# Substitutions in a minibinder against a PepSY domain-containing protein

The target is a PepSY domain-containing protein.

Target sequence: MSPGIGLMKRRLEKEKDAIALAVSGIAKKYNAVPDTIETLETKYHEDAGDWYVALGWDEKKAIIKMDSVQGTITEIKEI

Starting binder sequence: NPVKTLKISEKDYRKYEKKAREIVKKSKGSPKVAEKYLDEYFRKNVHNDDEMFLAIQLRVLVRQYVREYNKAKALAQ

Predicted complex (target, then binder):
């Protein structure tokens, strides 16, 4: 049983939805070409209802944290 | 609200780079074995957001270093 976000409807239900948002965010923030952005890892933290997507572009990498319920990027960690 | 953007500290980067290289060495470049070590790491060490970021960073580095390890091995043959 998952006590986190429970029965809340999620705007980012599928991995592909989380990836699309993360790519759009990186493209906009870093002025990167979307077609050059590689997906390195995806992980859903079920208890918190958070998506984590790691992306690579132009020899740079970042992890994008997103609230699955609101469908919003909440944090970007450059690595 | 503004998106919080952070950079990993140099100290943390070096710590996790070292950990990633140790996993690659123990796996002898096997992606399957490396992922087994990573699954165990996620199970044991991830209980919150900060630990999730570090674990995902570790997996990204391990996957990169597995590719580099195998490339270097092929060139040495």

Every structure and every effect on binding described here is a computational prediction, not a measurement.

## 1. D49W

Binder Asp49, on helix 3, forms a salt bridge with target Lys65 and a hydrogen bond with target Tyr52, close to the like-charged target Asp50. In predicted binding, the D49W variant falls far short of its parent, the starting design.

The variant cannot be placed on the target with confidence, so its contacts are unknown. Tryptophan cannot form the salt bridge and may be too bulky for this polar spot. Asp49 stays.

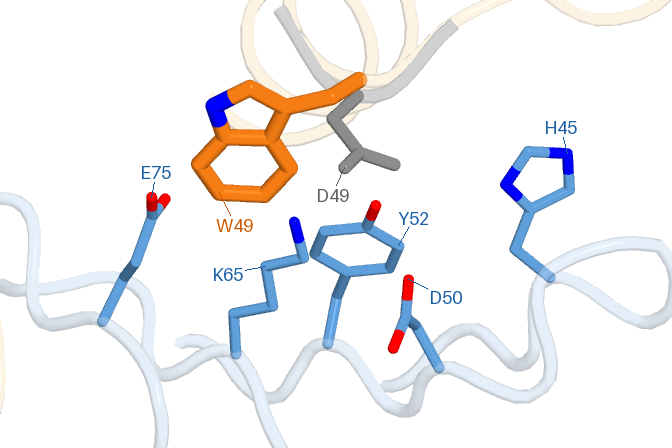
D49W near target His45, Asp50, Tyr52, Lys65 and Glu75, with the old side chain in gray, the new one in orange and target residues in blue. Dashes in these pictures mark polar contacts in a single prediction; only those that persist from model to model count as bonds in the text.

## 2. F53N

Binder Phe53, on helix 3, lies against target Tyr52, Ile63, Lys65, Glu75 and Lys77. F53N lowers the binder's predicted affinity and is dropped.

Asn53 only grazes target Tyr52, Ile63, Glu75 and Lys77, and contacts along the binder's strand shift. A small amide probably cannot cover the nonpolar surface here, which includes the carbon stems of the charged side chains.

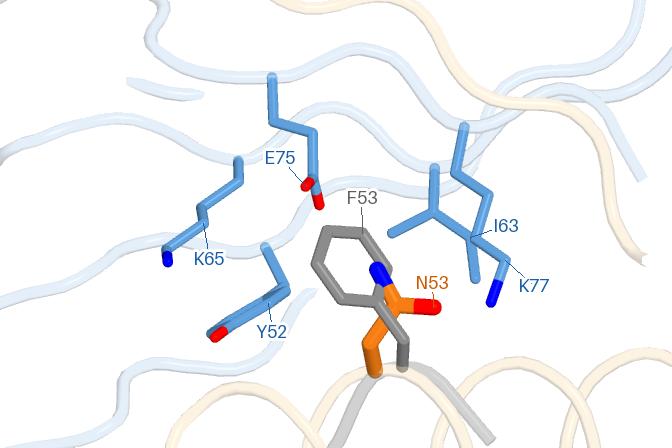
F53N among target Tyr52, Ile63, Lys65, Glu75 and Lys77.

## 3. V3E

Binder Val3, in the loop before the strand, rests on target Ile73, Glu75 and Ile76. The model says V3E weakens the interface, so the parent stands.

Glu3 makes only glancing contact with target Lys29, Thr74 and Ile76. A carboxylate is likely a poor match for a patch made of isoleucines and another acid.

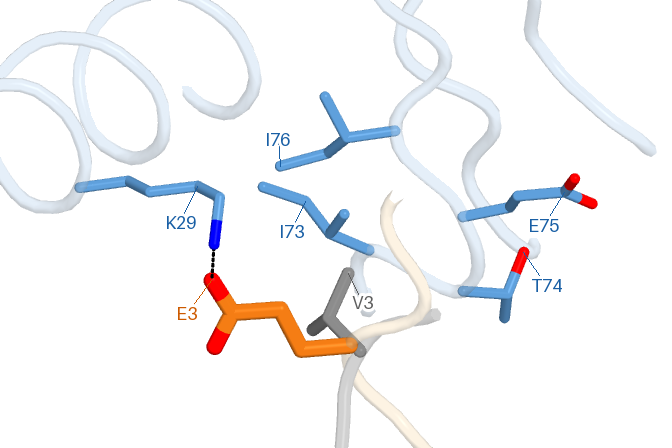
V3E beside target Lys29, Ile73, Thr74, Glu75 and Ile76.

## 4. I56K

Binder Ile56, on helix 3, nestles against target Glu41, Tyr52 and Ile63. I56K is predicted to leave a much weaker binder and is not kept.

No reliable bound arrangement emerges for this variant. Judging from the parent, lysine would bring a charge into a largely hydrophobic contact, where shedding its water would be costly.

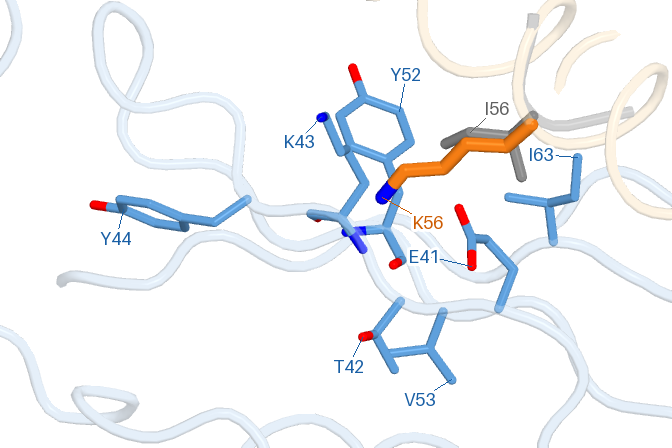
I56K laid onto the parent's pose, with target residues including Glu41, Lys43, Tyr52 and Ile63.

## 5. I8Q

Binder Ile8, just past the strand, makes a backbone hydrogen bond with target Glu78 and leans on target Ile79. Set against the parent, the computed affinity of I8Q comes out behind.

Gln8 has no lasting contact with the target, and binder Val3 loses its hold on target Ile73, Glu75 and Ile76. This suggests that a hydrophobic residue at position 8 helps seat the whole strand. Ile8 stays.

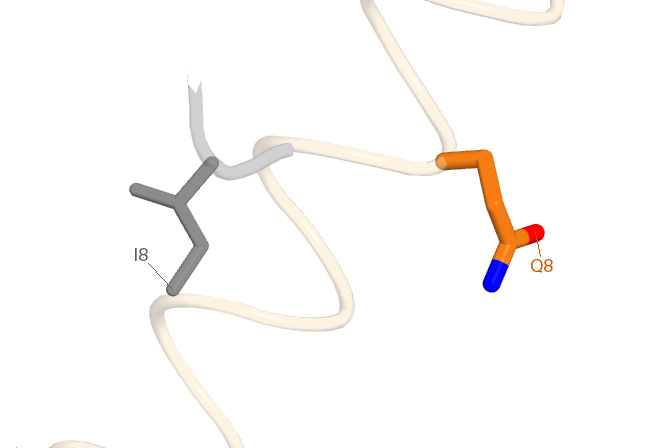
I8Q with the parent laid onto the variant's pose and no target residue near enough to draw.

## 6. K4R

Binder Lys4, on the strand, touches target Glu75 and pairs its backbone with that of target Ile76. In the K4R variant, predicted recognition of the target is about unchanged.

Arg4 keeps these contacts and adds a salt bridge to target Glu75. Exposed ion pairs often contribute little because water competes for both partners, which may be the case here. The parent keeps Lys4.

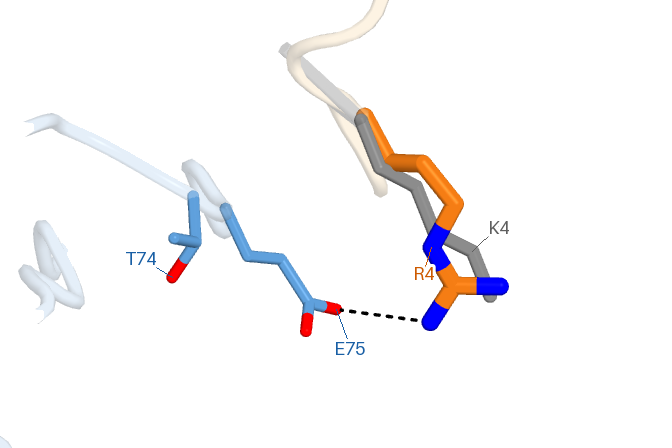
K4R next to target Thr74 and Glu75.

## 7. K7R+Q64W

Binder Lys7, on the strand, lies along target Glu78, while binder Gln64, on helix 3, hydrogen-bonds to target Lys61. The K7R+Q64W variant's modelled binding underperforms the parent's by a wide margin, and neither substitution is kept.

Arg7 gains a salt bridge with target Glu78, whereas Trp64 finds no stable partner. Losing the hydrogen bond at position 64 is a plausible cause, but this step does not separate the two substitutions.

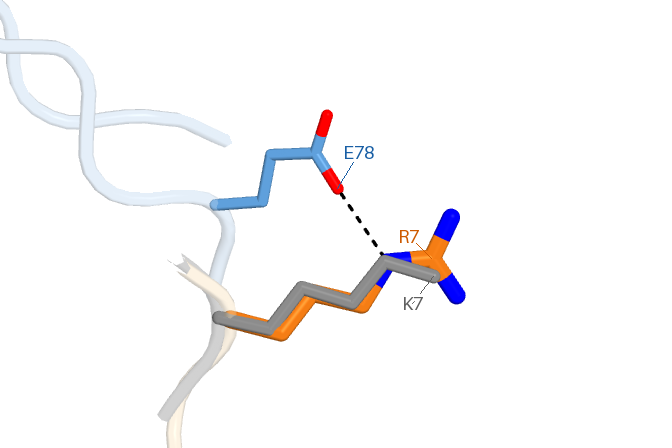
K7R alongside target Glu78.

## 8. Q57L

Binder Gln57, on helix 3, sits against target Ile79. Q57L greatly raises predicted affinity, and the variant becomes the parent.

Leu57 meets the same isoleucine, now with a fully nonpolar side chain. Nearby, binder Tyr13 reaches target Ile79, and binder Ile8 trades that residue for target Lys77. The likely benefit is a hydrophobic cluster around target Ile79 that no longer has to accommodate a polar amide.

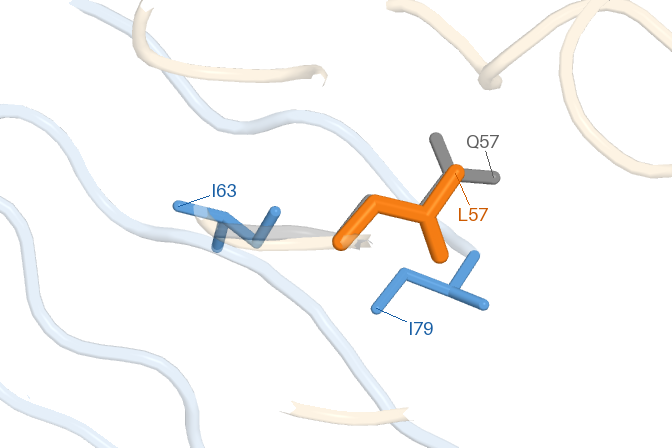
Q57L with target Ile63 and Ile79.

## 9. Y13K+R63K

Binder Tyr13, on helix 1, contacts target Ile79, and binder Arg63, on helix 3, forms a salt bridge with target Glu41. Y13K+R63K is expected to make a stronger binder, and both substitutions pass into the new parent.

Lys13 only brushes target Ile79. Lys63 keeps the salt bridge and also lies against target Glu41, while binder Arg59 is no longer close to the like-charged target Lys43. A closer fit or reduced repulsion could account for the gain, but neither substitution can be credited alone.

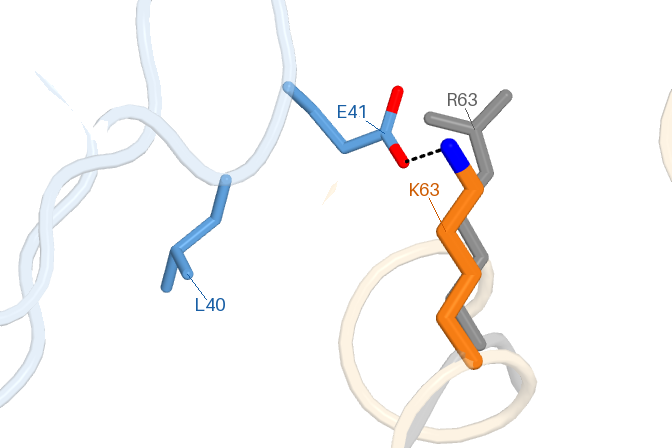
R63K near target Leu40 and Glu41.

## 10. D49M

Binder Asp49 still pairs with target Lys65 and hydrogen-bonds to target Tyr52, with target Asp50 close by. The model says D49M weakens the interface, and it is dropped.

Met49 makes only light contact with target Ala48, Asp50, Tyr52 and Lys65. Together with D49W, this suggests that the aspartate's polar interactions are worth more than relief from the neighboring negative charge.

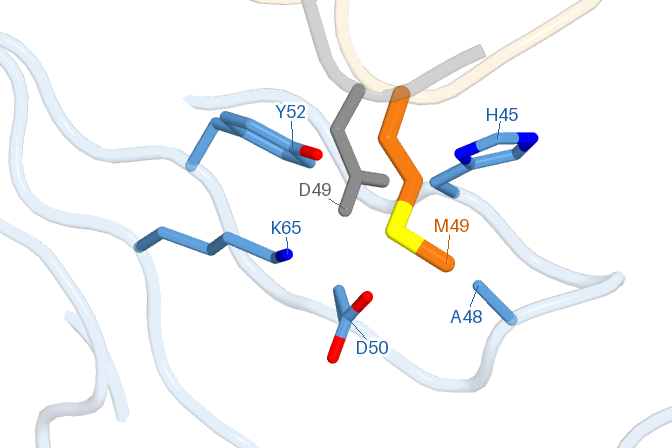
D49M among target His45, Ala48, Asp50, Tyr52 and Lys65.

## 11. K13R+F53Y

Binder Lys13 skims target Ile79, and binder Phe53 covers target Tyr52, Ile63, Lys65, Glu75 and Lys77. K13R+F53Y is predicted to leave a roughly equal binder, so the parent stands.

Arg13 is as peripheral as the lysine. Tyr53 retains most of the ring's contacts and hydrogen-bonds to target Glu75, while binder Asp50 loses a salt bridge with target Lys77. Read beside F53N, the result points to the aromatic ring as the useful feature, although the paired substitutions could offset each other.

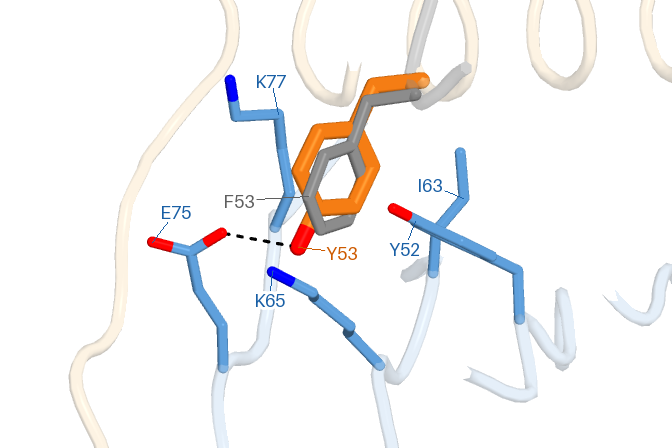
F53Y surrounded by target Tyr52, Ile63, Lys65, Glu75 and Lys77.

## 12. L6E+K7P

On the strand, binder Leu6 makes backbone hydrogen bonds with target Ile76 and Glu78 and touches target Lys77. Binder Lys7 rests on target Glu78. The computed affinity of L6E+K7P comes out about even with the parent's, and the pair is not carried forward.

Glu6 preserves the backbone bonds and forms a salt bridge with target Lys77, but it sits near the like-charged target Glu75, and binder Asp50 loses its own bridge to that lysine. Pro7 scarcely reaches target Glu78. Backbone pairing seems to matter more here than side-chain identity.

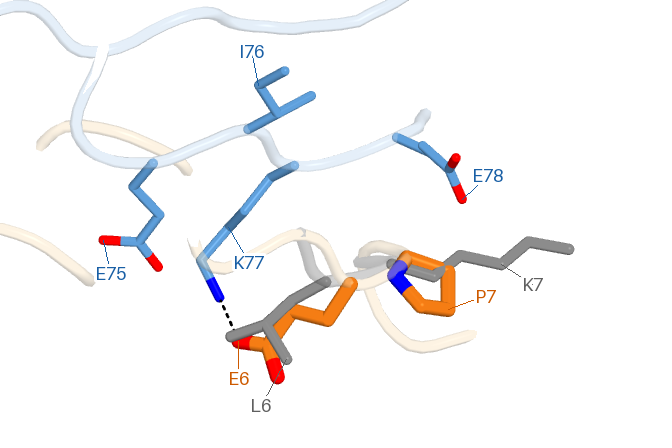
L6E+K7P along target Glu75, Ile76, Lys77 and Glu78.

## 13. F42V+L57V

Binder Phe42, on helix 2, leans on target Lys43, and binder Leu57 on target Ile79. In the F42V+L57V variant, predicted recognition of the target is far poorer, so both substitutions are dropped.

Val42 has no consistent target contact, while Val57 still touches target Ile79. Valine is smaller than either residue it replaces and less favorable in a helix, so looser packing or a less stable fold may be responsible. The loss cannot be assigned to either position.

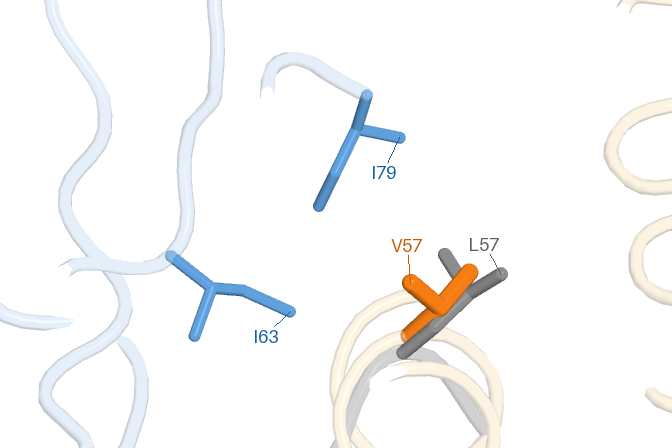
L57V beside target Ile63 and Ile79.

## 14. L57S

This step changes only binder Leu57, the neighbor of target Ile79. The L57S variant underperforms the parent in predicted binding, and leucine stays.

Ser57 hardly reaches target Ile63 and Ile79, and binder Leu6, Ile8 and Asp50 all lose interactions with target Lys77. With both serine and glutamine behind leucine, the site appears to prefer a sizeable nonpolar side chain.

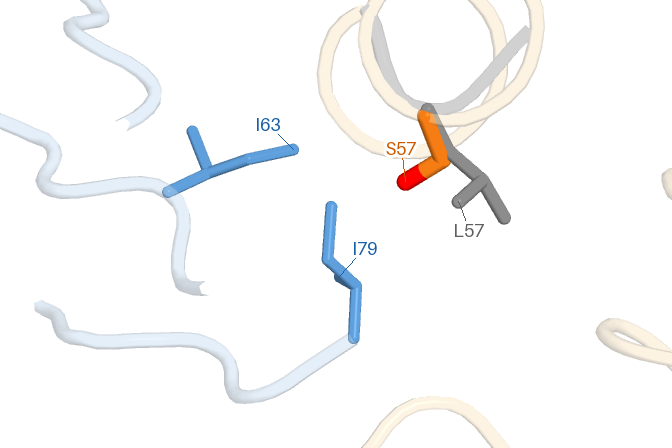
L57S near target Ile63 and Ile79.

## 15. T5W

Binder Thr5, on the strand, contacts target Lys29, Ile76 and Glu78. T5W keeps predicted affinity about where it is and is not adopted.

Trp5 lies against target Lys29 and Ile76 but gives up target Glu78, and binder Lys4 gains a backbone hydrogen bond with target Thr74. The position seems open enough to take a large ring without profiting from it.

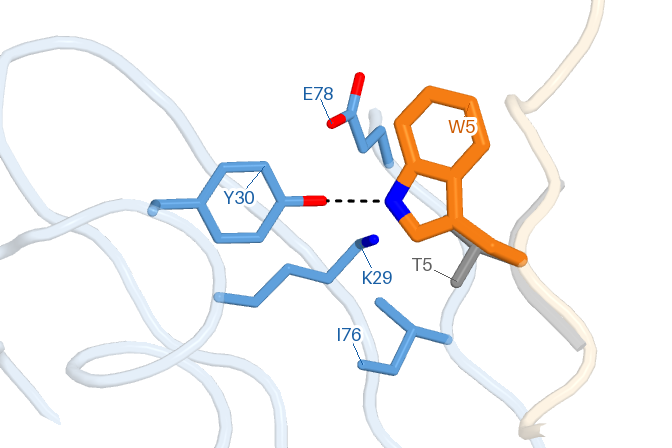
T5W with target Lys29, Tyr30, Ile76 and Glu78.

## 16. A55Y

Binder Ala55, on helix 3, has no persistent contact with the target. The model says A55Y strengthens the interface, and the substitution is kept.

Tyr55 itself only grazes target Lys43. Around it, binder Ile56 gains contact with target Glu41, and binder Arg59 with target Lys43 despite their like charges. Binder Phe42 and Val60 lose contact with target Lys43 and Glu41, respectively, and binder Asp49 loses its hydrogen bond to target Tyr52. Helix 3 may settle differently, but the contacts do not clearly explain the gain.

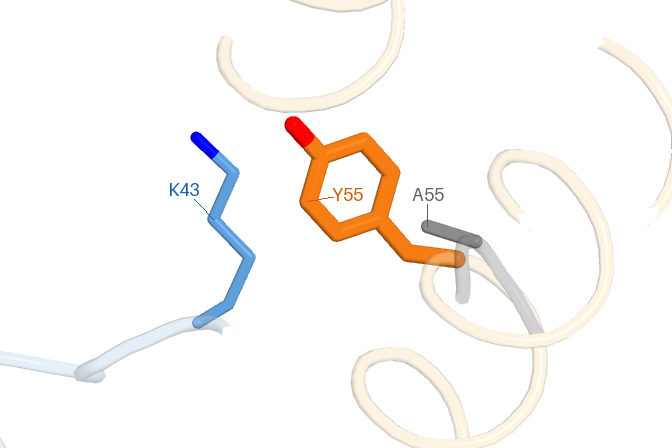
A55Y next to target Lys43.

## The resulting design

The best design overall is the variant from step 16, carrying Y13K+A55Y+Q57L+R63K. Its interface is modelled with confidence, and its predicted binding is far better than that of the starting design.

Final binder sequence: NPVKTLKISEKDKRKYEKKAREIVKKSKGSPKVAEKYLDEYFRKNVHNDDEMFLYILLRVLVKQYVREYNKAKALAQ

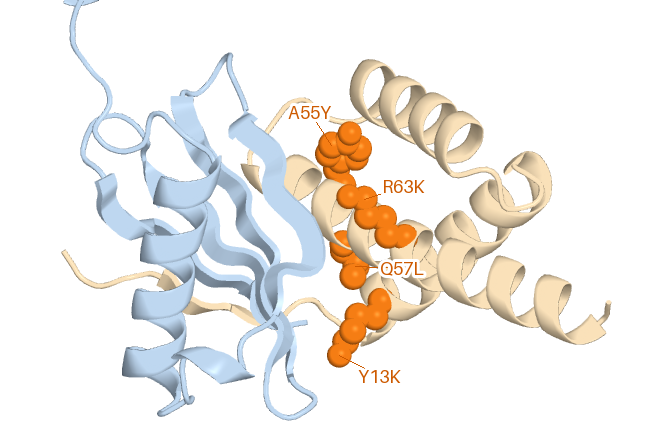
The whole final complex, with the target in pale blue, the binder in pale orange and the side chains that differ from the start as orange spheres.

## What this target wants from a binder

The predictions favor a binder strand whose backbone, at positions 4, 6 and 8, pairs with target Ile76 and Glu78. Hydrophobic residues at its ends, Val3 and Ile8, appear to hold it in place, while the side chains at positions 4 to 7 seem more tolerant of change.

On binder helix 3, they favor a nonpolar center: an aromatic ring at 53 and isoleucine at 56 over target Tyr52 and Ile63, and leucine at 57 against target Ile79. Tyrosine is preferred to alanine at 55. Around that center, the best design places Asp49 opposite target Lys65, positive side chains at 59 and 63 opposite target Glu41, and Gln64 within hydrogen-bonding reach of target Lys61.

The predictions argue against charged or small polar residues at binder positions 3, 8, 53, 56 and 57, and against hydrophobic replacements for Asp49. K7R+Q64W and F42V+L57V are also best avoided, though each is judged only as a pair. Extra salt bridges along the strand bring no clear predicted gain.